Sequence variants of a minibinder against cytochrome C

Target, cytochrome C from Pseudomonadota: MTIRFRLNTISTLVCLLSVSLWAQASPGDIAKQGLGDDVAPCSSCHGAHGQGNKAAGFPRLAGLGAPYLEAQLNDFASGARENAVMKPIANALSADQRRAMARYYSQLRSEPSQASTGQSENPPETGARLAEHGRWADDIPACVQCHGPAGVGVGEHFPALAGQPAAYLEGQLRAWRNGKRPGGPMGLMASIAAKLDESDIKPVAQYFAAQSPTSAKGGGS

Starting binder, 89 residues: MSKKEKFKKLAKELFKKYLLEEYGVDADEIPDEEFEKLMSNDGFKKLFDILYNIFKDKDPKKEKEYKEVLNEIVFINSKRMYELIKKEL

Folding the sequences together gives this model.
């Protein structure tokens, strides 16, 4: 009995040390190389610098708030935010790894992905009007009153929209309307998306896709 | 005091906080009538009416999240309020 207790104690310490060493994989290595066979490199979709891919509709992660990114990875992993690509990836990360990846991307500099010159050089006037002024007859506030000037983002709850792919932004507005994404802080985005006409979605997404992710300097207002 | 008056009072207190912290404006030196005029600007009034209608029936257990969200909205709108104050001076 006494030898068995000593061996069990040694085995427990070795197992804890092994788990600790494995769990300390670098977020940068996960981004570039993935994690085992279950997590593809994040950069293969989101770009080497987290800049996203406008043509493919993969969002920029670089410079987004760490609490926002962590919450999205948690929602993908649980299935509360429906996405067939991101769910298995997020689910294969531990909770600590999701938090570490969120911090990693939040610290990257916001760079615009390569601009699509055939799209949104002049964002639609109807999208600009909705983004800057809302539509108060329908109880739709200006998007920038929560997401900041040019949609540069505010705090933990209002992510940057500036420079995101138009197709991604459209898809998110539709996902909220269809109940496939949690409604945002206190249900605000589900409430707003439910009030939008189908004809509002593309113009407003194109407006924000045309904005600079780094600054609203000198531009609008 | 009604729920709506409490909500408006909280938003007003947050605006005063950010005007001081971000722009150095002591809003307690602004006459109450002038501050109510600023709060009655359509862009603020209509926004906070919408927010009140969304938030008034929220679960009391989520009060912390509700206050954090309101805080962020007031923070970003405090710049616009400061611009209005500068124009009138």
């Amino acid at each position: 009995m006494t030898i068995r207790f000593r061996l069990n104690t040694i085995s427990t310490l070795v197992c804890l040390l092994s788990v600790s060493l494995w769990a300390q994989a670098s977020p940068g290595d996960i981004a570039k190389q993935g994690l085992g066979d279950d997590v593809a490199p994040c950069s293969s979709c989101h770009g080497a610098h987290g800049q996203g891919n406008k043509a493919a509709g993969f969002p920029r992660l670089a410079g987004l708030g760490a609490p926002y990114l962590e919450a999205q990875l948690n929602d993908f992993a649980s299935g509360a935010r429906e996405n067939a690509v991101m769910k298995p990836i997020a689910n294969a990360l531990s909770a600590d790894q999701r938090r570490a990846m969120a911090r990693y991307y939040s610290q990257l500099r916001s760079e615009p992905s390569q601009a699509s010159t055939g799209q949104s050089e002049n964002p639609p006037e109807t999208g600009a009007r909705l983004a800057e002024h809302g539509r108060w007859a329908d109880d739709i506030p200006a998007c920038v009153q929560c997401h900041g000037p040019a949609g540069v983002g505010v705090g933990e709850h209002f992510p940057a929209l500036a420079g995101q792919p138009a197709a991604y932004l459209e898809g998110q507005l539709r996902a909220w309307r269809n109940g496939k994404r949690p409604g945002g802080p206190m249900g605000l985005m589900a409430s707003i998306a439910a009030k939008l006409d189908e004809s509002d979605i593309k113009p407003v997404a194109q407006y924000f896709a045309a904005q600079s992710p780094t600054s609203a300097k000198g531009g609008g207002s | 005091m009604s729920k709506k008056e409490k909500f408006k009072k909280l938003a007003k207190e947050l605006f005063k906080k950010y005007l001081l912290e971000e722009y150095g404006v002591d809003a307690d030196e602004i006459p109450d009538e002038e501050f109510e005029k600023l709060m009655s600007n359509d862009g603020f009034k209509k926004l906070f009416d919408i927010l009140y209608n969304i938030f008034k029936d929220k679960d009391p257990k989520k009060e912390k999240e509700y206050k954090e969200v309101l805080n962020e909205i007031v923070f970003i709108n405090s710049k616009r309020m400061y611009e209005l104050i500068k124009k009138e001076l």

The target site consisted of loops and helical segments, with hydrophobic Trp136, Phe158, Met186 and Leu188 alongside polar Gln145, Glu156 and His157. The binder met it with helices 3 and 4 and their connecting loop. Below, residues numbered above 89 belong to the target and all others to the binder. All structures and binding effects described here were predicted by computation, not measured.

1. Mutating glycine 43 to tyrosine in helix 3 and isoleucine 76 to valine in helix 4 was expected to help. Tyr43 kept the backbone hydrogen bond to target Gln145 and added packing against it. Val76 held Gln145, Gly148 and Val154 but lost Pro149, while Lys58 left Met186. The added packing may have outweighed these losses, and both mutations entered the parent sequence, the best design so far.

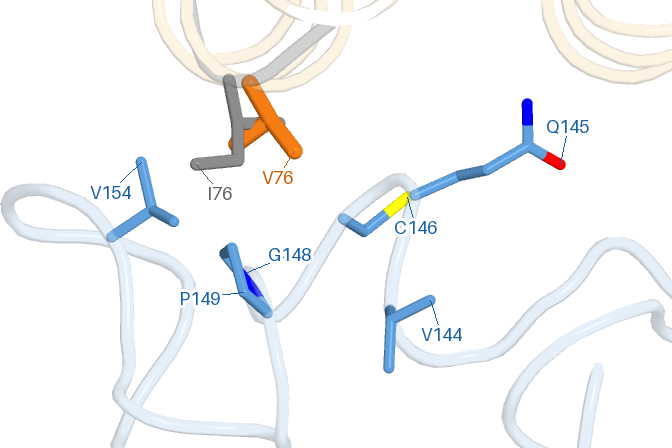
Isoleucine 76 to valine near target Gln145, Gly148, Pro149 and Val154, with the old side chain gray, the new one orange and target residues blue. In every panel, a dashed line is a polar contact in that particular model; the text goes by what most predictions agree on, which may be fewer bonds.

2. Tyrosine 66 to arginine, in helix 4, was expected to help and was carried forward. Either side chain lay against target Met186. Elsewhere, Ile54 reached Ser191 and Lys58 regained Met186, so the benefit may have been indirect.

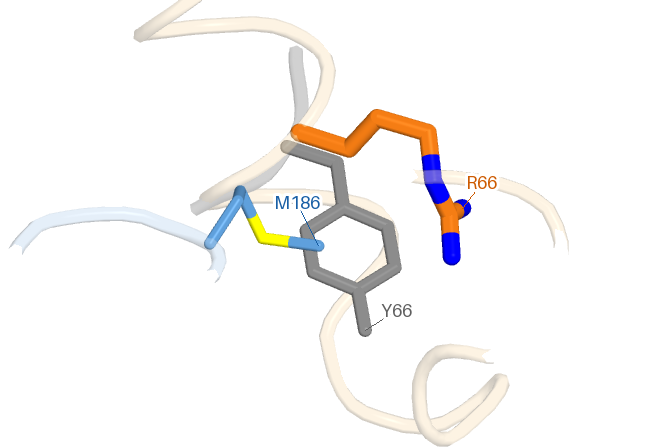
Tyrosine 66 to arginine beside target Met186.

3. Isoleucine 73 to threonine with phenylalanine 75 to aspartate, both in helix 4, was expected to hurt badly. Ile73 had rested on target Cys146 and Phe158, whereas Phe75 only grazed Val154. The candidate could not be placed reliably on the target, so lost hydrophobic packing was only a plausible explanation. Neither mutation was kept.

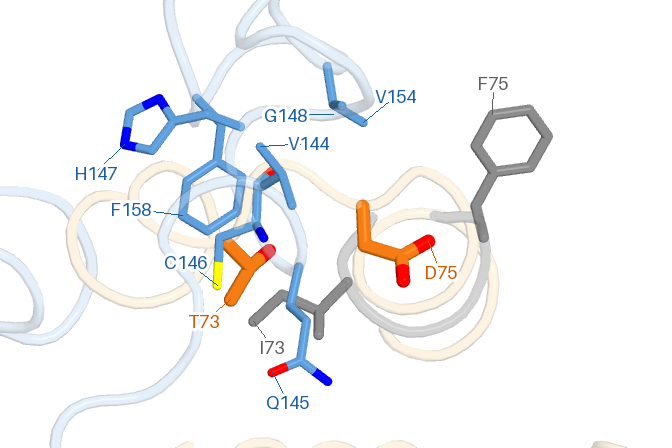
Isoleucine 73 to threonine and phenylalanine 75 to aspartate, overlaid on the parent's pose near target Cys146, Val154 and Phe158.

4. In helix 3, isoleucine 50 to phenylalanine was expected to help, and it joined the parent sequence. The ring kept target Trp136 and Pro141, gave up Asp139, and reached Leu188 and Ile192. Leu51 also gained Leu188, although Leu47 lost Pro141 and Ile54 lost Ser191. The larger side chain probably spanned this hydrophobic patch more fully.

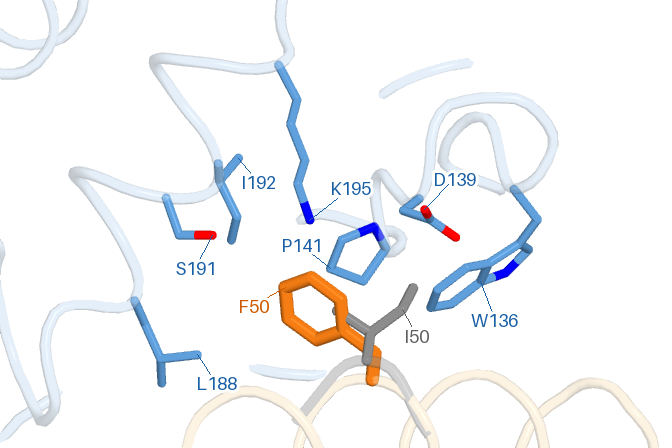
Isoleucine 50 to phenylalanine among target Trp136, Asp139, Pro141, Leu188 and Ile192.

5. A candidate combining isoleucine 73 to arginine and lysine 79 to glutamate in helix 4 was expected to hurt severely and was dropped. Arg73 held no stable contact where isoleucine had met target Cys146 and Phe158, and Tyr43 shifted its packing from Gln145 to Trp136. Position 79 did not engage the target in either form, making a charge at hydrophobic position 73 the likelier cause.

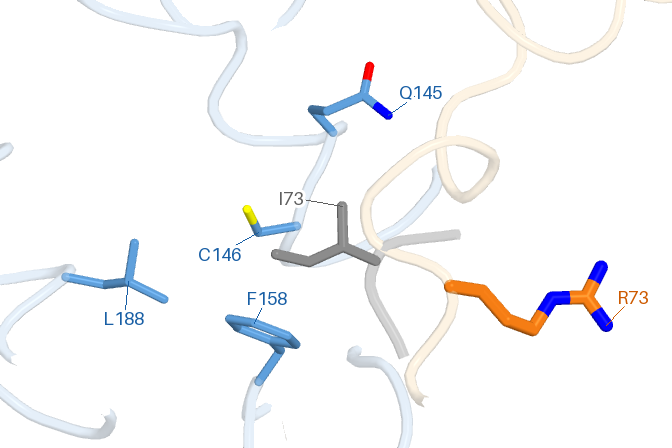
Isoleucine 73 to arginine near target Gln145, Cys146, Phe158 and Leu188.

6. Together, phenylalanine 55 to valine in helix 3 and glutamate 65 to methionine in helix 4 were expected to hurt, so the parent sequence stood. Val55 retained target Met186 but fell short of Leu188. Met65 touched His157, Pro185 and Met186 but lacked glutamate's hydrogen bond to the Met186 backbone. Phe50 also lost Ile192, and Lys58 and Lys62 left Met186. The new packing apparently did not compensate.

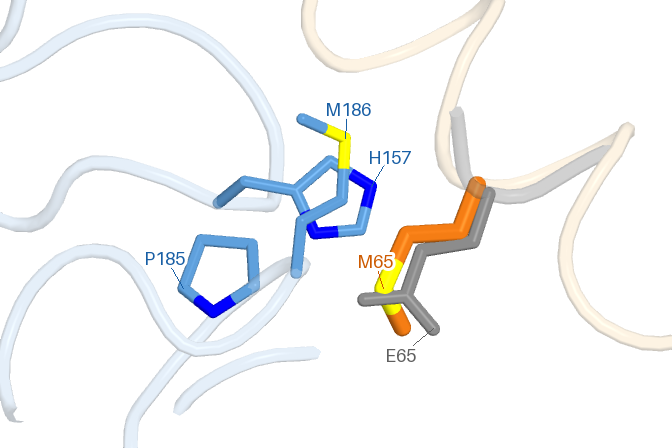
Glutamate 65 to methionine beside target His157, Pro185 and Met186.

7. Leucine 51 to phenylalanine in helix 3, paired with glutamate 72 to aspartate in helix 4, was expected to hurt and was not retained. Glu72 had hydrogen-bonded to the backbone of target Glu156 and His157 and to the His157 side chain. Aspartate, one carbon shorter, made none of these bonds. Phe51 added Cys146, but Ile54 and Phe55 lost Leu188, so either mutation could have contributed.

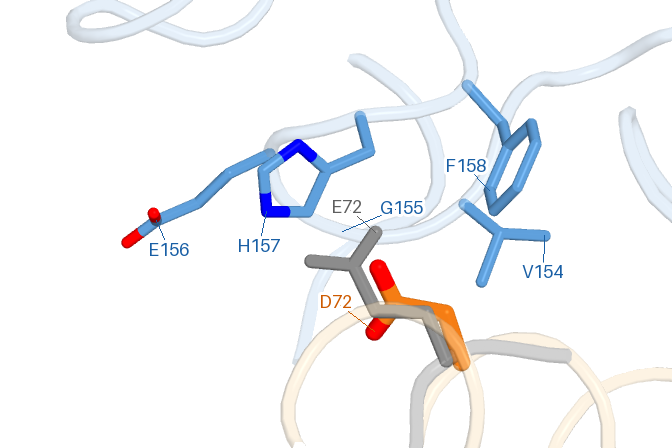
Glutamate 72 to aspartate along the target loop from Val154 to Phe158.

8. Little change was expected from glutamate 65 to leucine with glutamate 68 to glutamine in helix 4, and neither was adopted. Leu65 lost the hydrogen bond to target Met186 but packed against it and His157. Gln68 stayed on His157 and removed a negative charge near Glu156. These effects may have cancelled, or each may have been small.

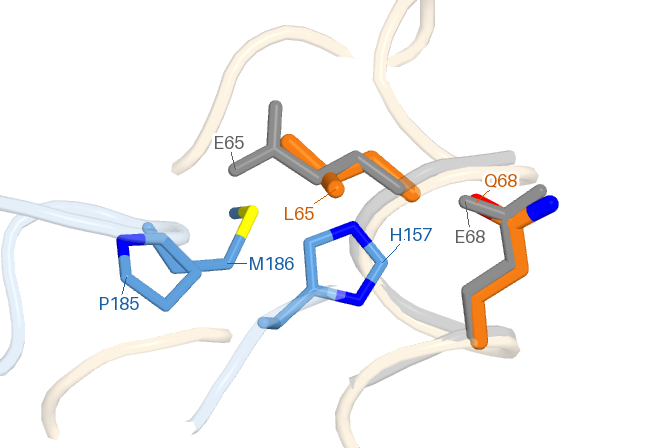
Glutamate 65 to leucine and glutamate 68 to glutamine near target His157, Pro185 and Met186.

9. Changing phenylalanine 55 to methionine and isoleucine 73 to methionine was expected to hurt, and the candidate was set aside. Met55 kept target Met186 but lost Leu188, while Met73 still met Cys146 and Phe158. Leu51 also lost Leu188, and Phe50 lost Ile192. Flexible methionines may have supported this surface less well than a ring and a branched side chain.

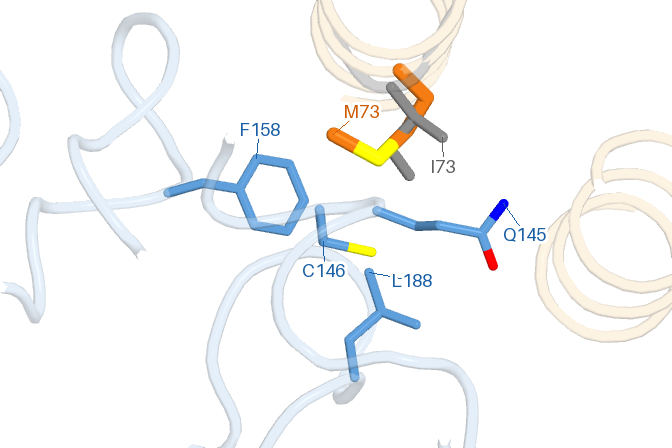
Isoleucine 73 to methionine near target Gln145, Cys146, Phe158 and Leu188.

10. Lysine 46 to arginine in helix 3 with arginine 66 to phenylalanine was expected to be roughly neutral, leaving the parent sequence unchanged. Position 46 stayed against target Trp136 and position 66 against Met186. This suggested that arginine's charge was not essential at 66, though the contacts did not explain why tyrosine had fared worse.

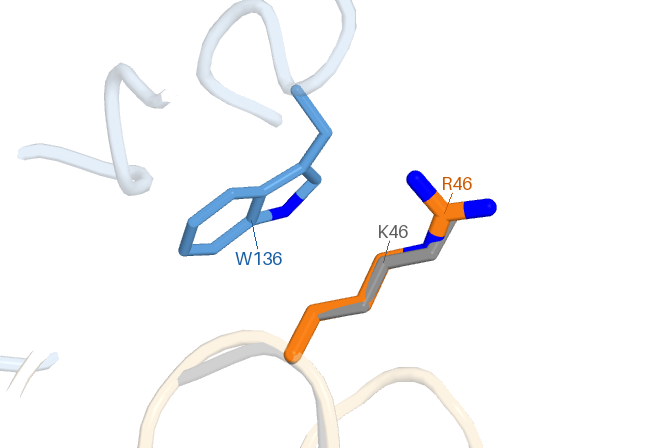
Lysine 46 to arginine beside target Trp136.

11. Lysine 58 to isoleucine in the loop and glutamate 83 to histidine in helix 4 were expected to make little difference and were not kept. Ile58 touched target Met186 as lysine had, although Lys62 lost that contact. A hydrocarbon surface seemed sufficient at 58, and position 83 had no lasting contact either way.

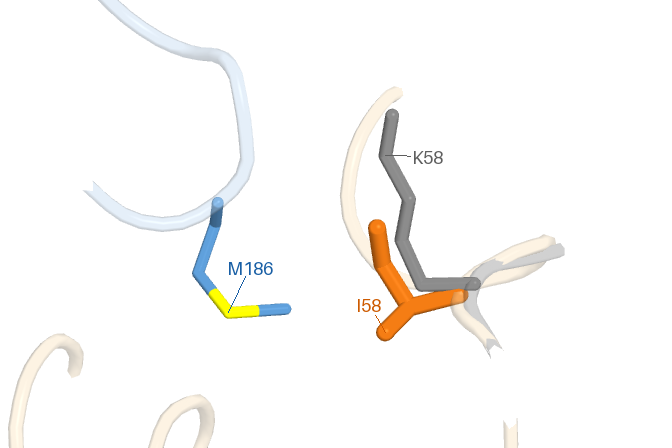
Lysine 58 to isoleucine beside target Met186.

12. On its own, glutamate 83 to glutamine was expected neither to help nor to hurt. Neither side chain engaged the target consistently, which probably made the charge unimportant. The parent sequence kept glutamate.

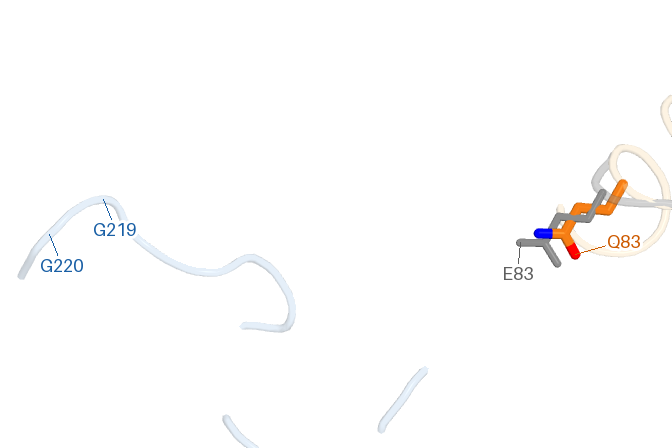
Glutamate 83 to glutamine, shown with target Gly219 and Gly220.

13. Returning tyrosine 43 to glycine while mutating valine 69 to isoleucine in helix 4 was expected to hurt, and neither change was retained. Gly43 preserved the backbone hydrogen bond to target Gln145 but not the packing. Ile69 added Pro185 to His157, Phe158 and Met186, yet Leu51 and Phe55 lost Leu188, and Glu65 lost its bond to Met186. The missing ring, crowding at 69, or both may have been responsible.

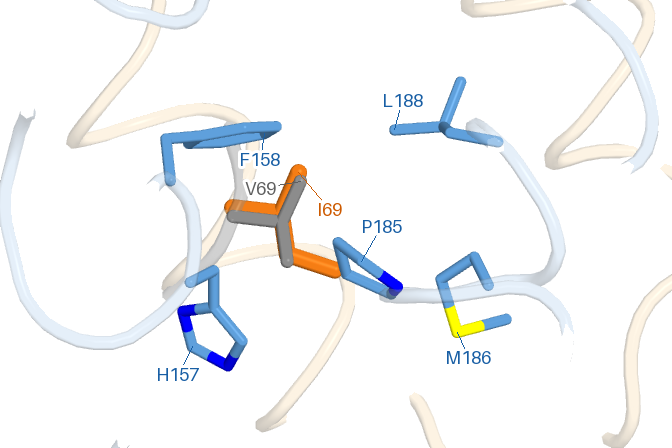
Valine 69 to isoleucine among target His157, Phe158, Pro185 and Met186.

14. The pairing of tyrosine 43 to histidine and isoleucine 73 to methionine was expected to hurt and was discarded. His43 kept tyrosine's contacts with target Gln145 and added a hydrogen bond, while Met73 remained on Cys146 and Phe158. However, Phe55 lost Leu188, Val69 lost Met186, and Glu72 lost its bond to the His157 backbone. Met73 may have unsettled its neighbors, but it was never tested alone.

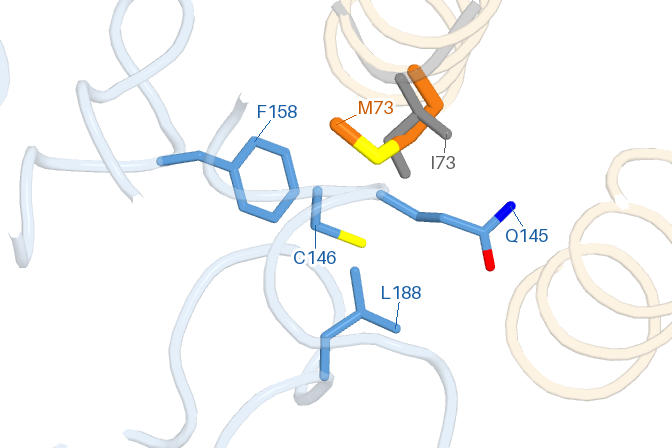
Isoleucine 73 to methionine, shown with target Gln145, Cys146, Phe158 and Leu188.

15. The single mutation of glutamate 72 to histidine was expected to hurt greatly and was rejected. His72 still touched target Val154, Gly155 and Phe158 but lost the packing against His157 and the hydrogen bonds to Glu156 and His157. A new bond from Glu68 to His157 apparently could not replace a carboxylate seated against this loop.

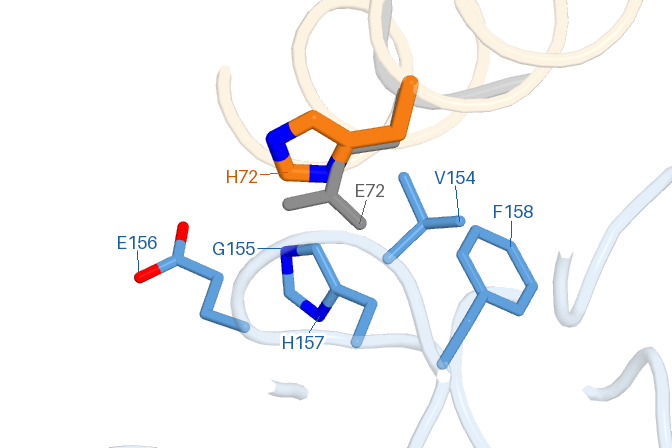
Glutamate 72 to histidine along the target loop from Val154 to Phe158.

The best design overall was candidate 4: MSKKEKFKKLAKELFKKYLLEEYGVDADEIPDEEFEKLMSNDYFKKLFDFLYNIFKDKDPKKEKERKEVLNEIVFVNSKRMYELIKKEL

It carried Tyr43, Phe50, Arg66 and Val76, had a confidently modelled interface, and was predicted to bind far better than the starting binder.

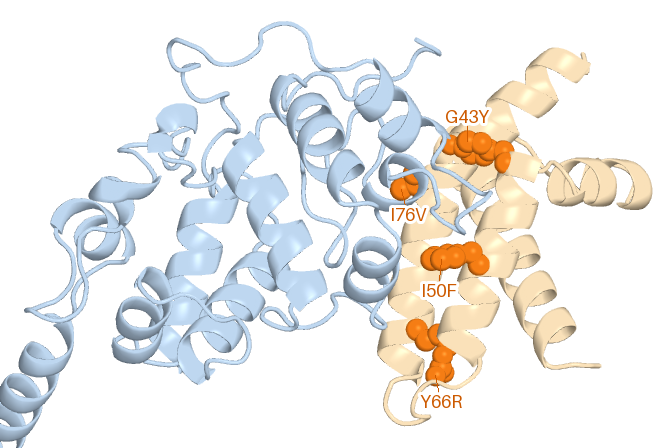
The final complex, with the target pale blue, the binder pale orange and side chains that differ from the start as orange spheres.

The predictions favored a hydrophobic binder face with a well-placed polar anchor. The clearest preferences were Glu72, which bonded to the target's Glu156 and His157, and Phe50, which bridged Trp136, Leu188 and Ile192. Arginine outperformed tyrosine at 66, though phenylalanine seemed tolerated. Paired mutations gave less direct support to Ile73 against Cys146 and Phe158, Phe55 across Met186 and Leu188, Tyr43 against Gln145, and compact valines at 69 and 76. Positions 46, 58, 65, 68 and 83 appeared more permissive. The predictions disfavored aspartate or histidine at 72, and candidates with polar, charged or flexible replacements at 73 or without the aromatic ring at 55.